# Covering a Helical Face: A Three-Helix Binder on a Tepidicaulis Protein

## The surface to be covered

The surface we will be looking at is mostly helix. It belongs to a conserved protein from Tepidicaulis, and the stretch shown here may be only one domain of it. Greasy side chains line much of this face, with polar and charged ones set among them. Against it lies a small binder of 94 residues, folded as three helices.

Target sequence: MDRFAGSVDRLEALLNRRMAQGRKVGGGDAAGDLAGLRGDKARLEEELNVMKAEVRRLSTMNERASQDITSAVDGIRKILAAG

Starting binder sequence: SVEKLIKKAAKAYKKGIKYLAKAGGSSKLKRKGYRNLEDATKYLIAAARELIKFFDDAGDNSDKAKKSIKTNRRLIAAAQELTPQARRKIRANS

The target's contact face runs from Val55 to Leu80, with small contributions from its two ends. Along it sit Leu58, Ala65, Ile69, Val73, Ile76 and Ile79, interrupted by Asn62, Glu63, Ser66 and Arg77. At the start, all three binder helices touched this face. Helix 1 used Ile6, Tyr13 and Ile17. Helix 2 laid down a row of larger side chains, from Tyr34 to Phe55. Helix 3 mixed greasy contacts with hydrogen bonds.

Everything that follows, poses and verdicts alike, was computed from predicted structures; nothing was measured at the bench. Each trial was compared with the parent sequence, meaning the best design up to that moment.

## The middle of the face: Ile69, Ser66 and Asn62

Trial 1 made three edits: Leu44 to Ala, Phe54 to Val, and Asn72 to Ser. Applied to this binder, the trio was predicted to be neutral for binding the target, so the parent sequence stayed as it was. In the parent, Leu44 on helix 2 packed against the target's Ile69, Ala72 and Val73. Phe54, farther along that helix, covered Met1, Leu58, Ser59 and Asn62, while Asn72 on helix 3 hydrogen-bonded to Ser66. Ala44 kept only faint contact, and Val54 and Ser72 had no lasting contact at all. Elsewhere, the binder's Ile6 reached Asp68, Tyr13 reached Gly75 and Thr41 reached Ile76. Those new contacts may have made up for the lost ones.

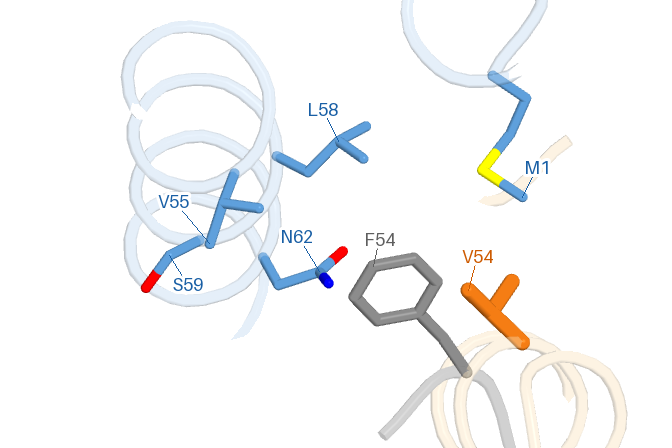
Close-up of Phe54 to Val, with the old side chain in gray, the new one in orange, and the target's Met1, Val55, Leu58, Ser59 and Asn62 in blue. These views use one predicted model apiece and draw its polar contacts as dashes; the discussion ignores those that don't recur across predictions.

Trial 2 returned to two of those positions with Leu44 to Val, Leu51 to Val, and Asn72 to Ile. This version was predicted to bind the target more loosely, and it was set aside. Leu51, on helix 2, had packed on the target's Asn62, Ala65 and Ser66. The model could not settle on a trustworthy pose for the variant, so its new contacts can't be read. Isoleucine cannot make the side-chain hydrogen bond that Asn72 made to Ser66, which may have contributed, but the trial doesn't separate the three edits.

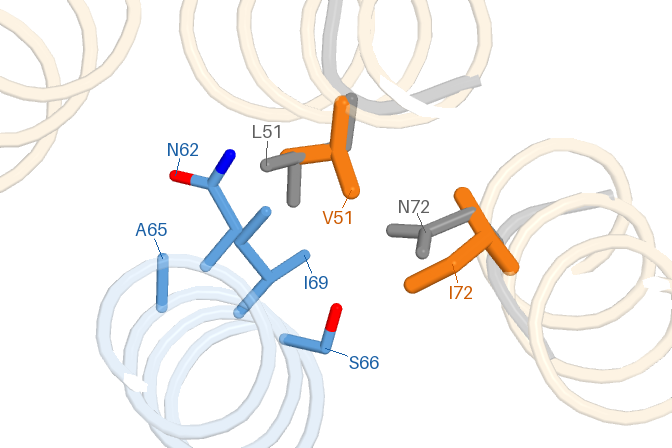
Close-up of Leu51 to Val and Asn72 to Ile, with the variant laid onto the earlier design's pose and the target's Asn62, Ala65, Ser66 and Ile69 drawn.

Trial 3 was a single edit, Val2 to Thr, near the start of helix 1. Introduced into the parent sequence, it produced no net change in predicted binding, and it was not carried forward. Val2 had only grazed the target's Ala65, and Thr2 did the same. The binder's Phe55 lost its contact with Asn62, with no visible cost to the prediction. Swapping a greasy side chain for a polar one of similar size probably matters little where contact is so light.

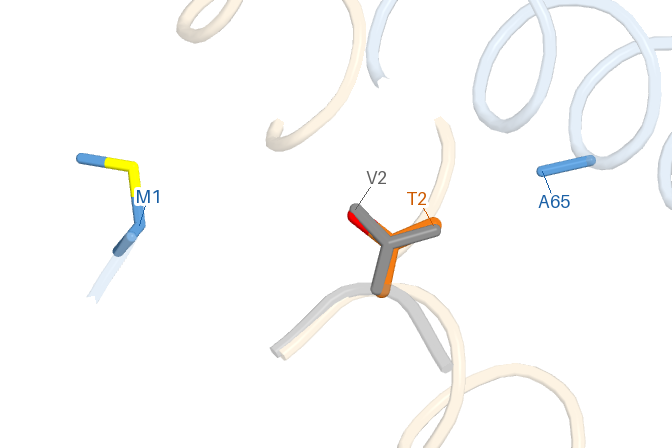
Close-up of Val2 to Thr, with the target's Met1 and Ala65 drawn.

Trial 4 came back to helix 3 with Asn72 to Asp, this time alone. Per the model, the edit probably enhanced recognition of the target, and Asp72 became part of the new parent sequence. Both side chains hydrogen-bonded to the target's Ser66, so the contact itself looked the same. Around it, Leu82 gained packing on Val73, while Phe54 gave up Ser59. One plausible reason for the gain is that a negatively charged side chain makes a stronger hydrogen bond to serine than a neutral one.

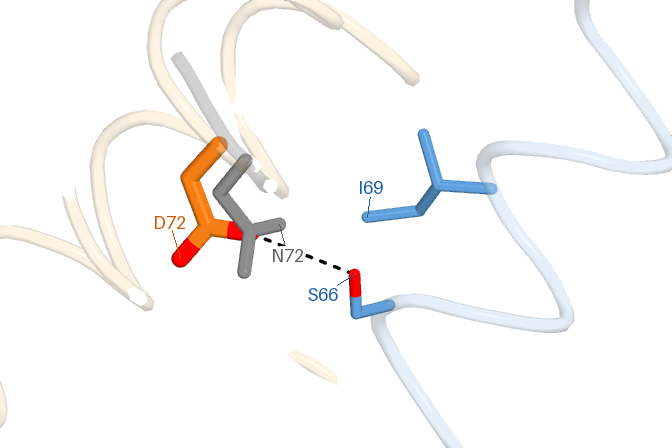
Close-up of Asn72 to Asp, with the target's Ser66 and Ile69 drawn.

## Lighter contacts: Ile76 and Met61

Trial 5 changed Thr41 to Ser, in the middle of helix 2. Applied to this binder, the edit was predicted to be neutral for binding the target, and the parent sequence kept its threonine. Before and after, residue 41 only brushed the target's Ile76. Serine is threonine without a methyl group, and so small a loss at such a light contact probably had little to act on.

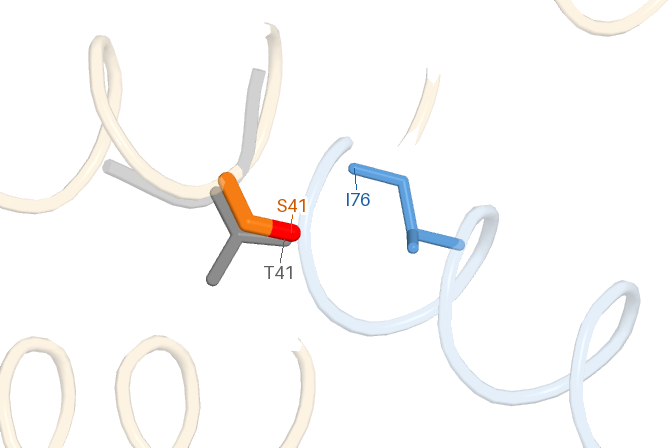
Close-up of Thr41 to Ser, with the target's Ile76 drawn.

Trial 6 went next door, with Ala40 to Leu. The edited binder was predicted to hold the target just as the parent sequence did, so alanine stayed. This time the contacts did move. Ala40 had scarcely met the target's Ile76, whereas Leu40 packed on it properly, and Thr41 joined in. But helix 1 lost ground: Ile6 let go of Ala65, and Tyr13 let go of Ile76. The larger greasy side chain seems to have gained contact in one place while contact was lost in another.

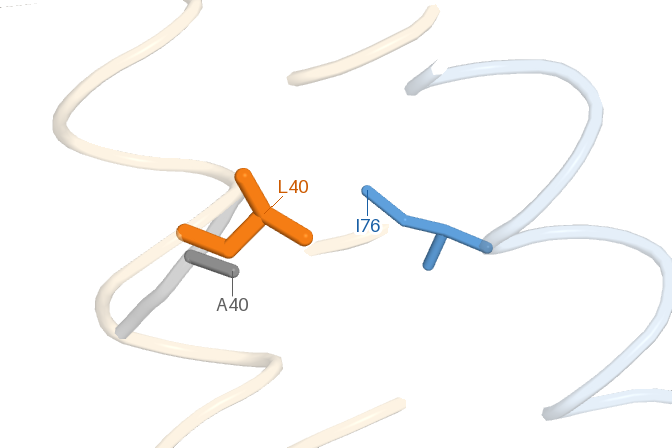
Close-up of Ala40 to Leu, with the target's Ile76 drawn.

Trial 7 changed Glu3 to Gln, near the start of helix 1. Introduced into the parent sequence, it produced no net change in predicted binding, and it was left behind. Both side chains merely skimmed the target's Met61. Methionine carries no charge, so removing the glutamate's charge probably took little away from this contact.

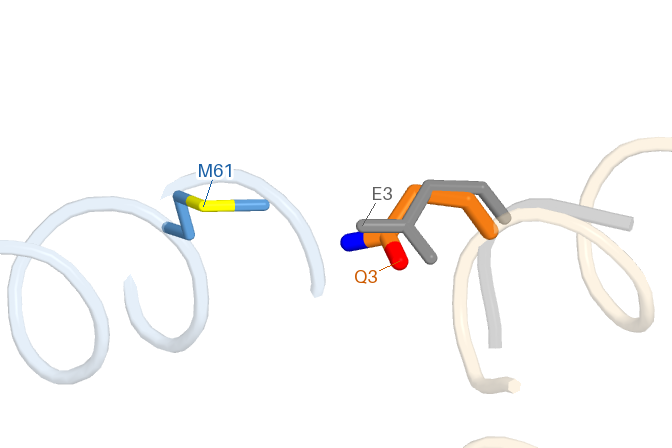
Close-up of Glu3 to Gln, with the target's Met61 drawn.

## The far end: Leu80 and Gly83

Trial 8 combined Leu20 to Lys, Lys64 to Ala, and Lys89 to Pro. Per the model, the set probably impaired recognition of the target, and the parent sequence stood. Leu20, on helix 1, had been a marginal neighbor of the target's Ile79. The two lysines on helix 3 were doing more. Lys64 formed a salt bridge with Glu63, and Lys89 packed on Leu80 and Gly83 while its side chain hydrogen-bonded to the backbone of Gly83. No reliable pose emerged for the variant. Neither alanine nor proline can replace a lysine's charge, which may be part of the loss, though the edits were never tried apart.

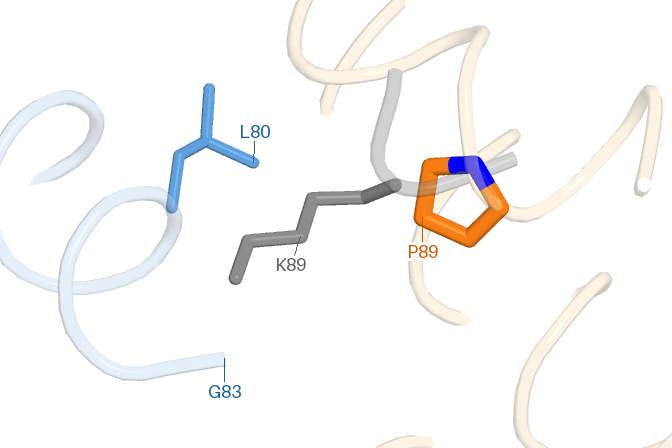
Close-up of Lys89 to Pro, with the target's Leu80 and Gly83 drawn.

Trial 9 stayed on helix 3 with one edit, Ala86 to Tyr. Applied to this binder, it was predicted to be detrimental to binding the target, so Ala86 was kept. That alanine packed directly on the target's Leu80. With tyrosine there, the model no longer gave a dependable placement of the binder. The likeliest reading is bulk: a small side chain fitted against Leu80, and a large aromatic ring may not have had the room.

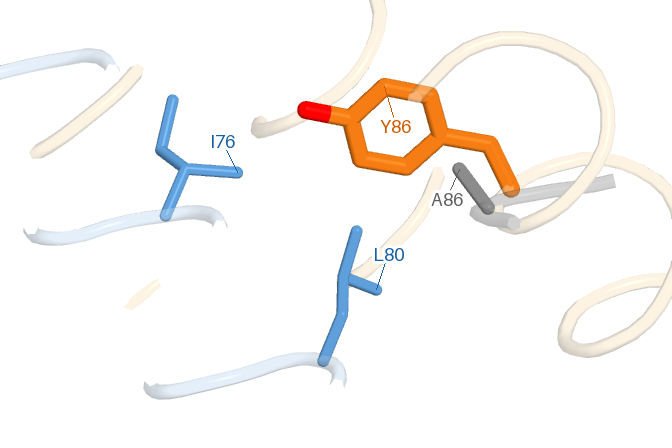
Close-up of Ala86 to Tyr, with the target's Ile76 and Leu80 drawn.

## Helix 1 against Ile76 and Ile79

Trial 10 changed Tyr13 to Glu. The edited binder was predicted to bind the target more tightly, and Glu13 was carried forward in a new parent sequence. On its face this is puzzling. Tyr13 had packed on two greasy target residues, Ile76 and Ile79, and Glu13 kept only Ile76. Elsewhere, the binder's Ile6 gained Asp68 and Thr41 packed on Ile76. No charged target residue was modelled in contact with the new glutamate, so the contacts do not really explain the gain.

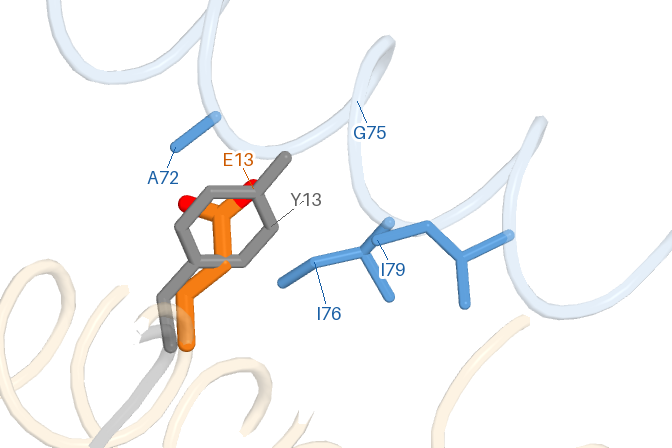
Close-up of Tyr13 to Glu, with the target's Ala72, Gly75, Ile76 and Ile79 drawn.

## Helix 3 beside Glu63, and the neighboring loop

Trial 11 changed Ser68 to Gln, near the start of helix 3. Introduced into the parent sequence, it produced no net change in predicted binding, and serine remained. In the starting design Ser68 had hydrogen-bonded to the target's Glu63, but in the current parent it had no steady partner. Gln68, which is longer and still polar, formed a hydrogen bond to Ser66. One added polar contact was evidently not enough to shift the prediction.

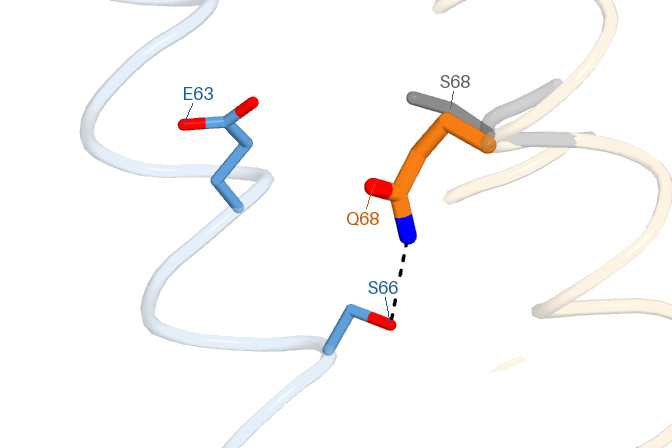
Close-up of Ser68 to Gln, with the old binder laid onto the new pose and the target's Glu63 and Ser66 drawn.

Trial 12 put together Ile6 to Leu, Phe54 to Gln, and Ala78 to Glu. Per the model, the trio probably left recognition of the target intact, and none of it was kept. Leu6 held the target's Ala65 and Ile69 but dropped Asp68. Gln54 lost the packing that Phe54 had made on Leu58 and Asn62. On helix 3, Glu78 formed a salt bridge with Arg77 but also came close to Asp74, which has the same charge. Leu44 and Ala47 each lost a contact as well. The new salt bridge may have offset some of these losses.

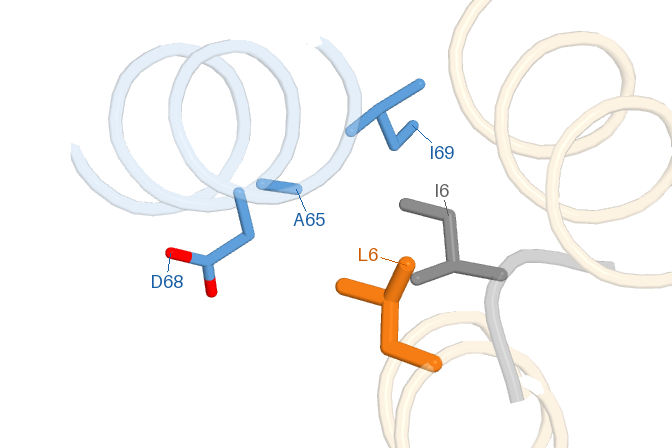
Close-up of Ile6 to Leu, with the target's Ala65, Asp68 and Ile69 drawn.

Trial 13 moved to the loop between helices 2 and 3, changing Asp60 to Ile. Applied to this binder, the edit was predicted to be neutral for binding the target, and Asp60 stayed. Neither side chain found a lasting contact, though Phe54 lost its hold on the target's Asn62. A greasy side chain probably brings little benefit when it has nothing to pack against.

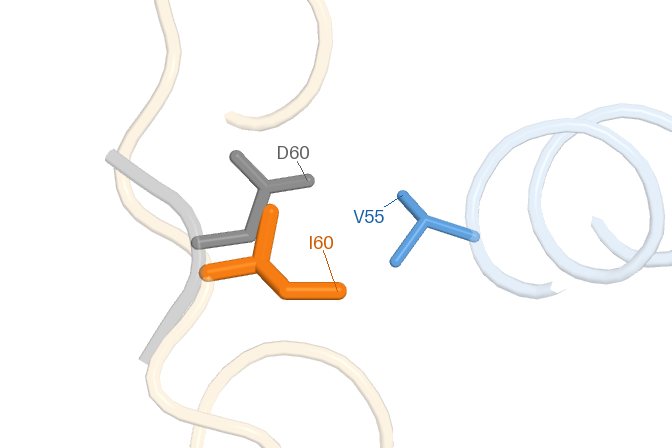
Close-up of Asp60 to Ile, with the old binder laid onto the new pose and the target's Val55 drawn.

Trial 14 made three edits along helix 3: Lys64 to Leu, Leu75 to Trp, and Leu82 to Met. The result was predicted to bind the target far more loosely, and the parent sequence was untouched. Lys64 had its salt bridge with Glu63. Leu75 packed on Ile69 and Thr70, and Leu82 covered Val73, Ile76, Arg77 and Leu80. The variant gave no pose worth reading. Tryptophan's bulk may have been too much at position 75, but the loss of the lysine's charge came in the same package, so the blame can't be divided.

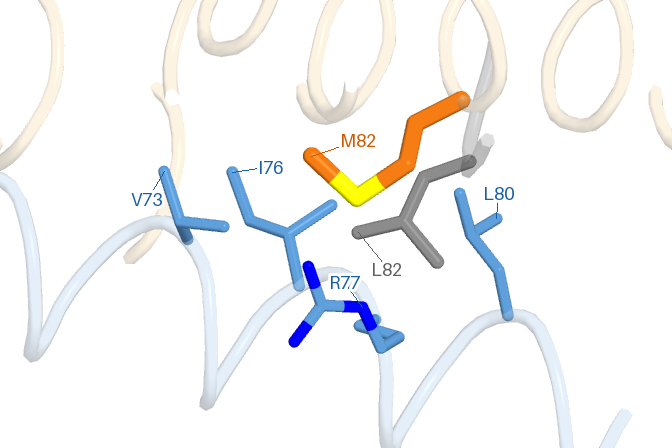
Close-up of Leu82 to Met, with the target's Val73, Ile76, Arg77 and Leu80 drawn.

Trial 15 joined Phe54 to Ala with two edits we have already met, Asp60 to Ile and Ser68 to Gln. Introduced into the parent sequence, the three together produced a gain in predicted binding, and all three were carried forward. Ala54 only grazed the target's Leu58 and Met61, far less than Phe54 had covered. Ile60, however, now packed on Val55 and Leu58. Gln68 packed on Ser59 and Asn62, and its side chain hydrogen-bonded to both the side chain and the backbone of Ser59. Phe55 picked up Leu58 and Ser59, Asp72 added Asn62, and Ala47 lost Ile69. Perhaps removing the large ring made room for its neighbors. Since Phe54 to Ala was never tried alone, the credit stays with the group.

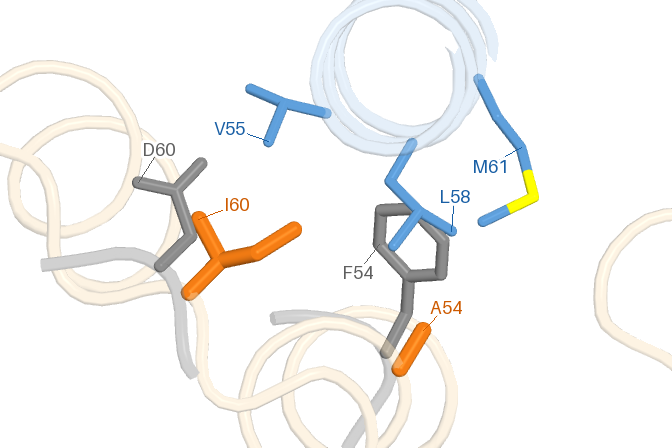
Close-up of Phe54 to Ala and Asp60 to Ile, with the old binder laid onto the new pose and the target's Val55, Leu58 and Met61 drawn.

Trial 16 changed Gly59 to Asp, in the same loop. Per the model, the edit probably left recognition of the target intact, and glycine was retained. Gly59 had lightly touched the target's Asp2, and Asp59 lightly touched Phe4 instead. With contact this slight on either side, the added charge probably had little to work with.

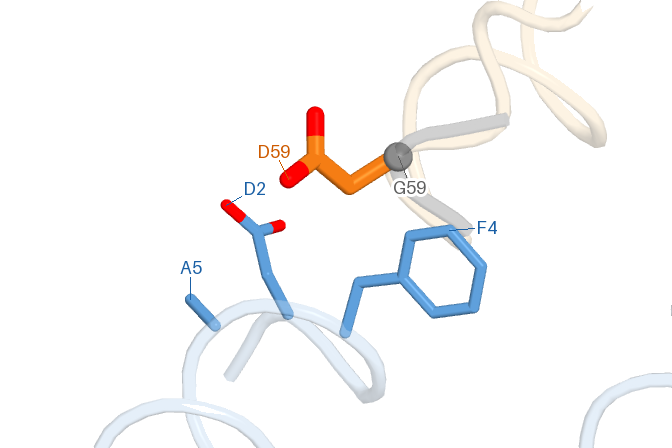
Close-up of Gly59 to Asp, with the target's Asp2, Phe4 and Ala5 drawn.

## Helix 2 beside Asn62 and Ala65

Trial 17 changed Leu51 to Asn. Applied to this binder, it was predicted to be neutral for binding the target, and leucine stayed. Leu51 had packed on the target's Asn62 and Ala65. Asn51 kept Asn62, lost Ala65, and took on hydrogen bonds: its side chain bonded to Ser66 and to the backbone of Asn62, and its own backbone bonded to Asn62 too. Ala47 also regained Ile69. Polar contacts seem to have replaced greasy ones at roughly equal value.

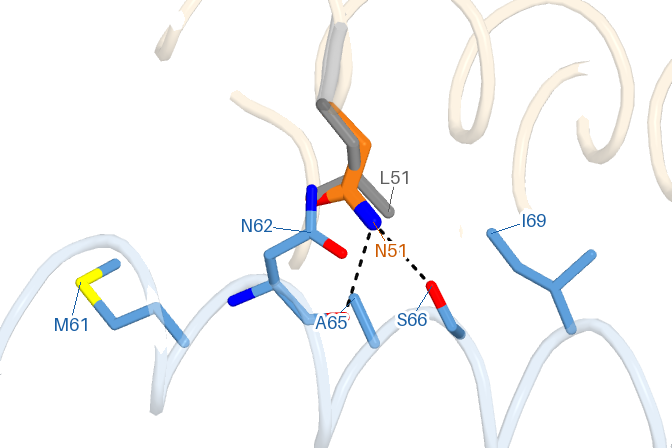
Close-up of Leu51 to Asn, with the target's Met61, Asn62, Ala65, Ser66 and Ile69 drawn.

With that, the best design was the one that emerged from trial 15. It differed from the start by Tyr13 to Glu, Phe54 to Ala, Asp60 to Ile, Ser68 to Gln and Asn72 to Asp, and it was predicted to bind far better than the starting design.

Final binder sequence: SVEKLIKKAAKAEKKGIKYLAKAGGSSKLKRKGYRNLEDATKYLIAAARELIKAFDDAGINSDKAKKQIKTDRRLIAAAQELTPQARRKIRANS

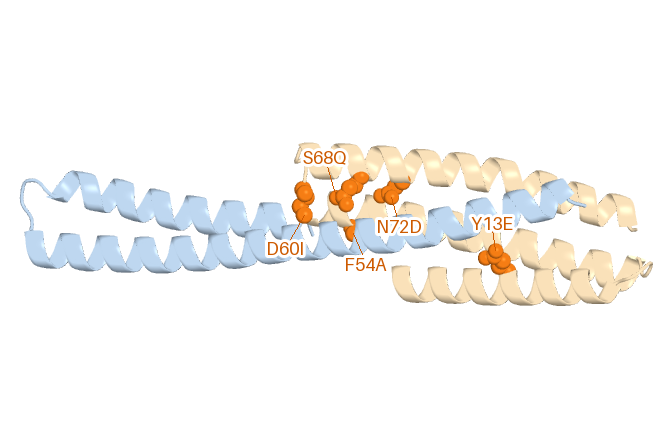
The whole final complex, with the target in pale blue, the binder in pale orange, and the side chains that differ from the start as orange spheres.

## What this surface wants from a binder

The predictions favored a greasy core with well-placed polar contacts around it. In the final model, Ile6, Ile17, Leu37, Leu44, Leu51, Leu75 and Leu82 of the binder supplied most of that core, against target residues from Ala65 to Leu80. Leu51 was not strictly required, since asparagine held level there. Leucines 44, 75 and 82 were edited only in company, so their individual worth remains open.

Position 72 gave the clearest polar lesson: it favored aspartate beside the target's Ser66. Position 13 favored glutamate over tyrosine, although the contacts don't say why. Position 86 called for something small against Leu80, and tyrosine there was predicted to hurt.

Near the target's Val55, Leu58 and Ser59, the favored arrangement was a small residue at 54, a greasy one at 60 and glutamine at 68. Treat these as a set: the edits at 60 and 68 were each neutral alone, and alanine at 54 was never isolated.

Lysines 64 and 89 are best kept as a precaution. The combinations that replaced them were predicted to do worse, without showing which edit was at fault. The same caution applies to isoleucine at 72 and tryptophan at 75. At the lightly touching positions tested alone, 2, 3, 41 and 59, the conservative swaps and the one added charge made no predicted difference, so the predictions favor spending effort where the contact is closer.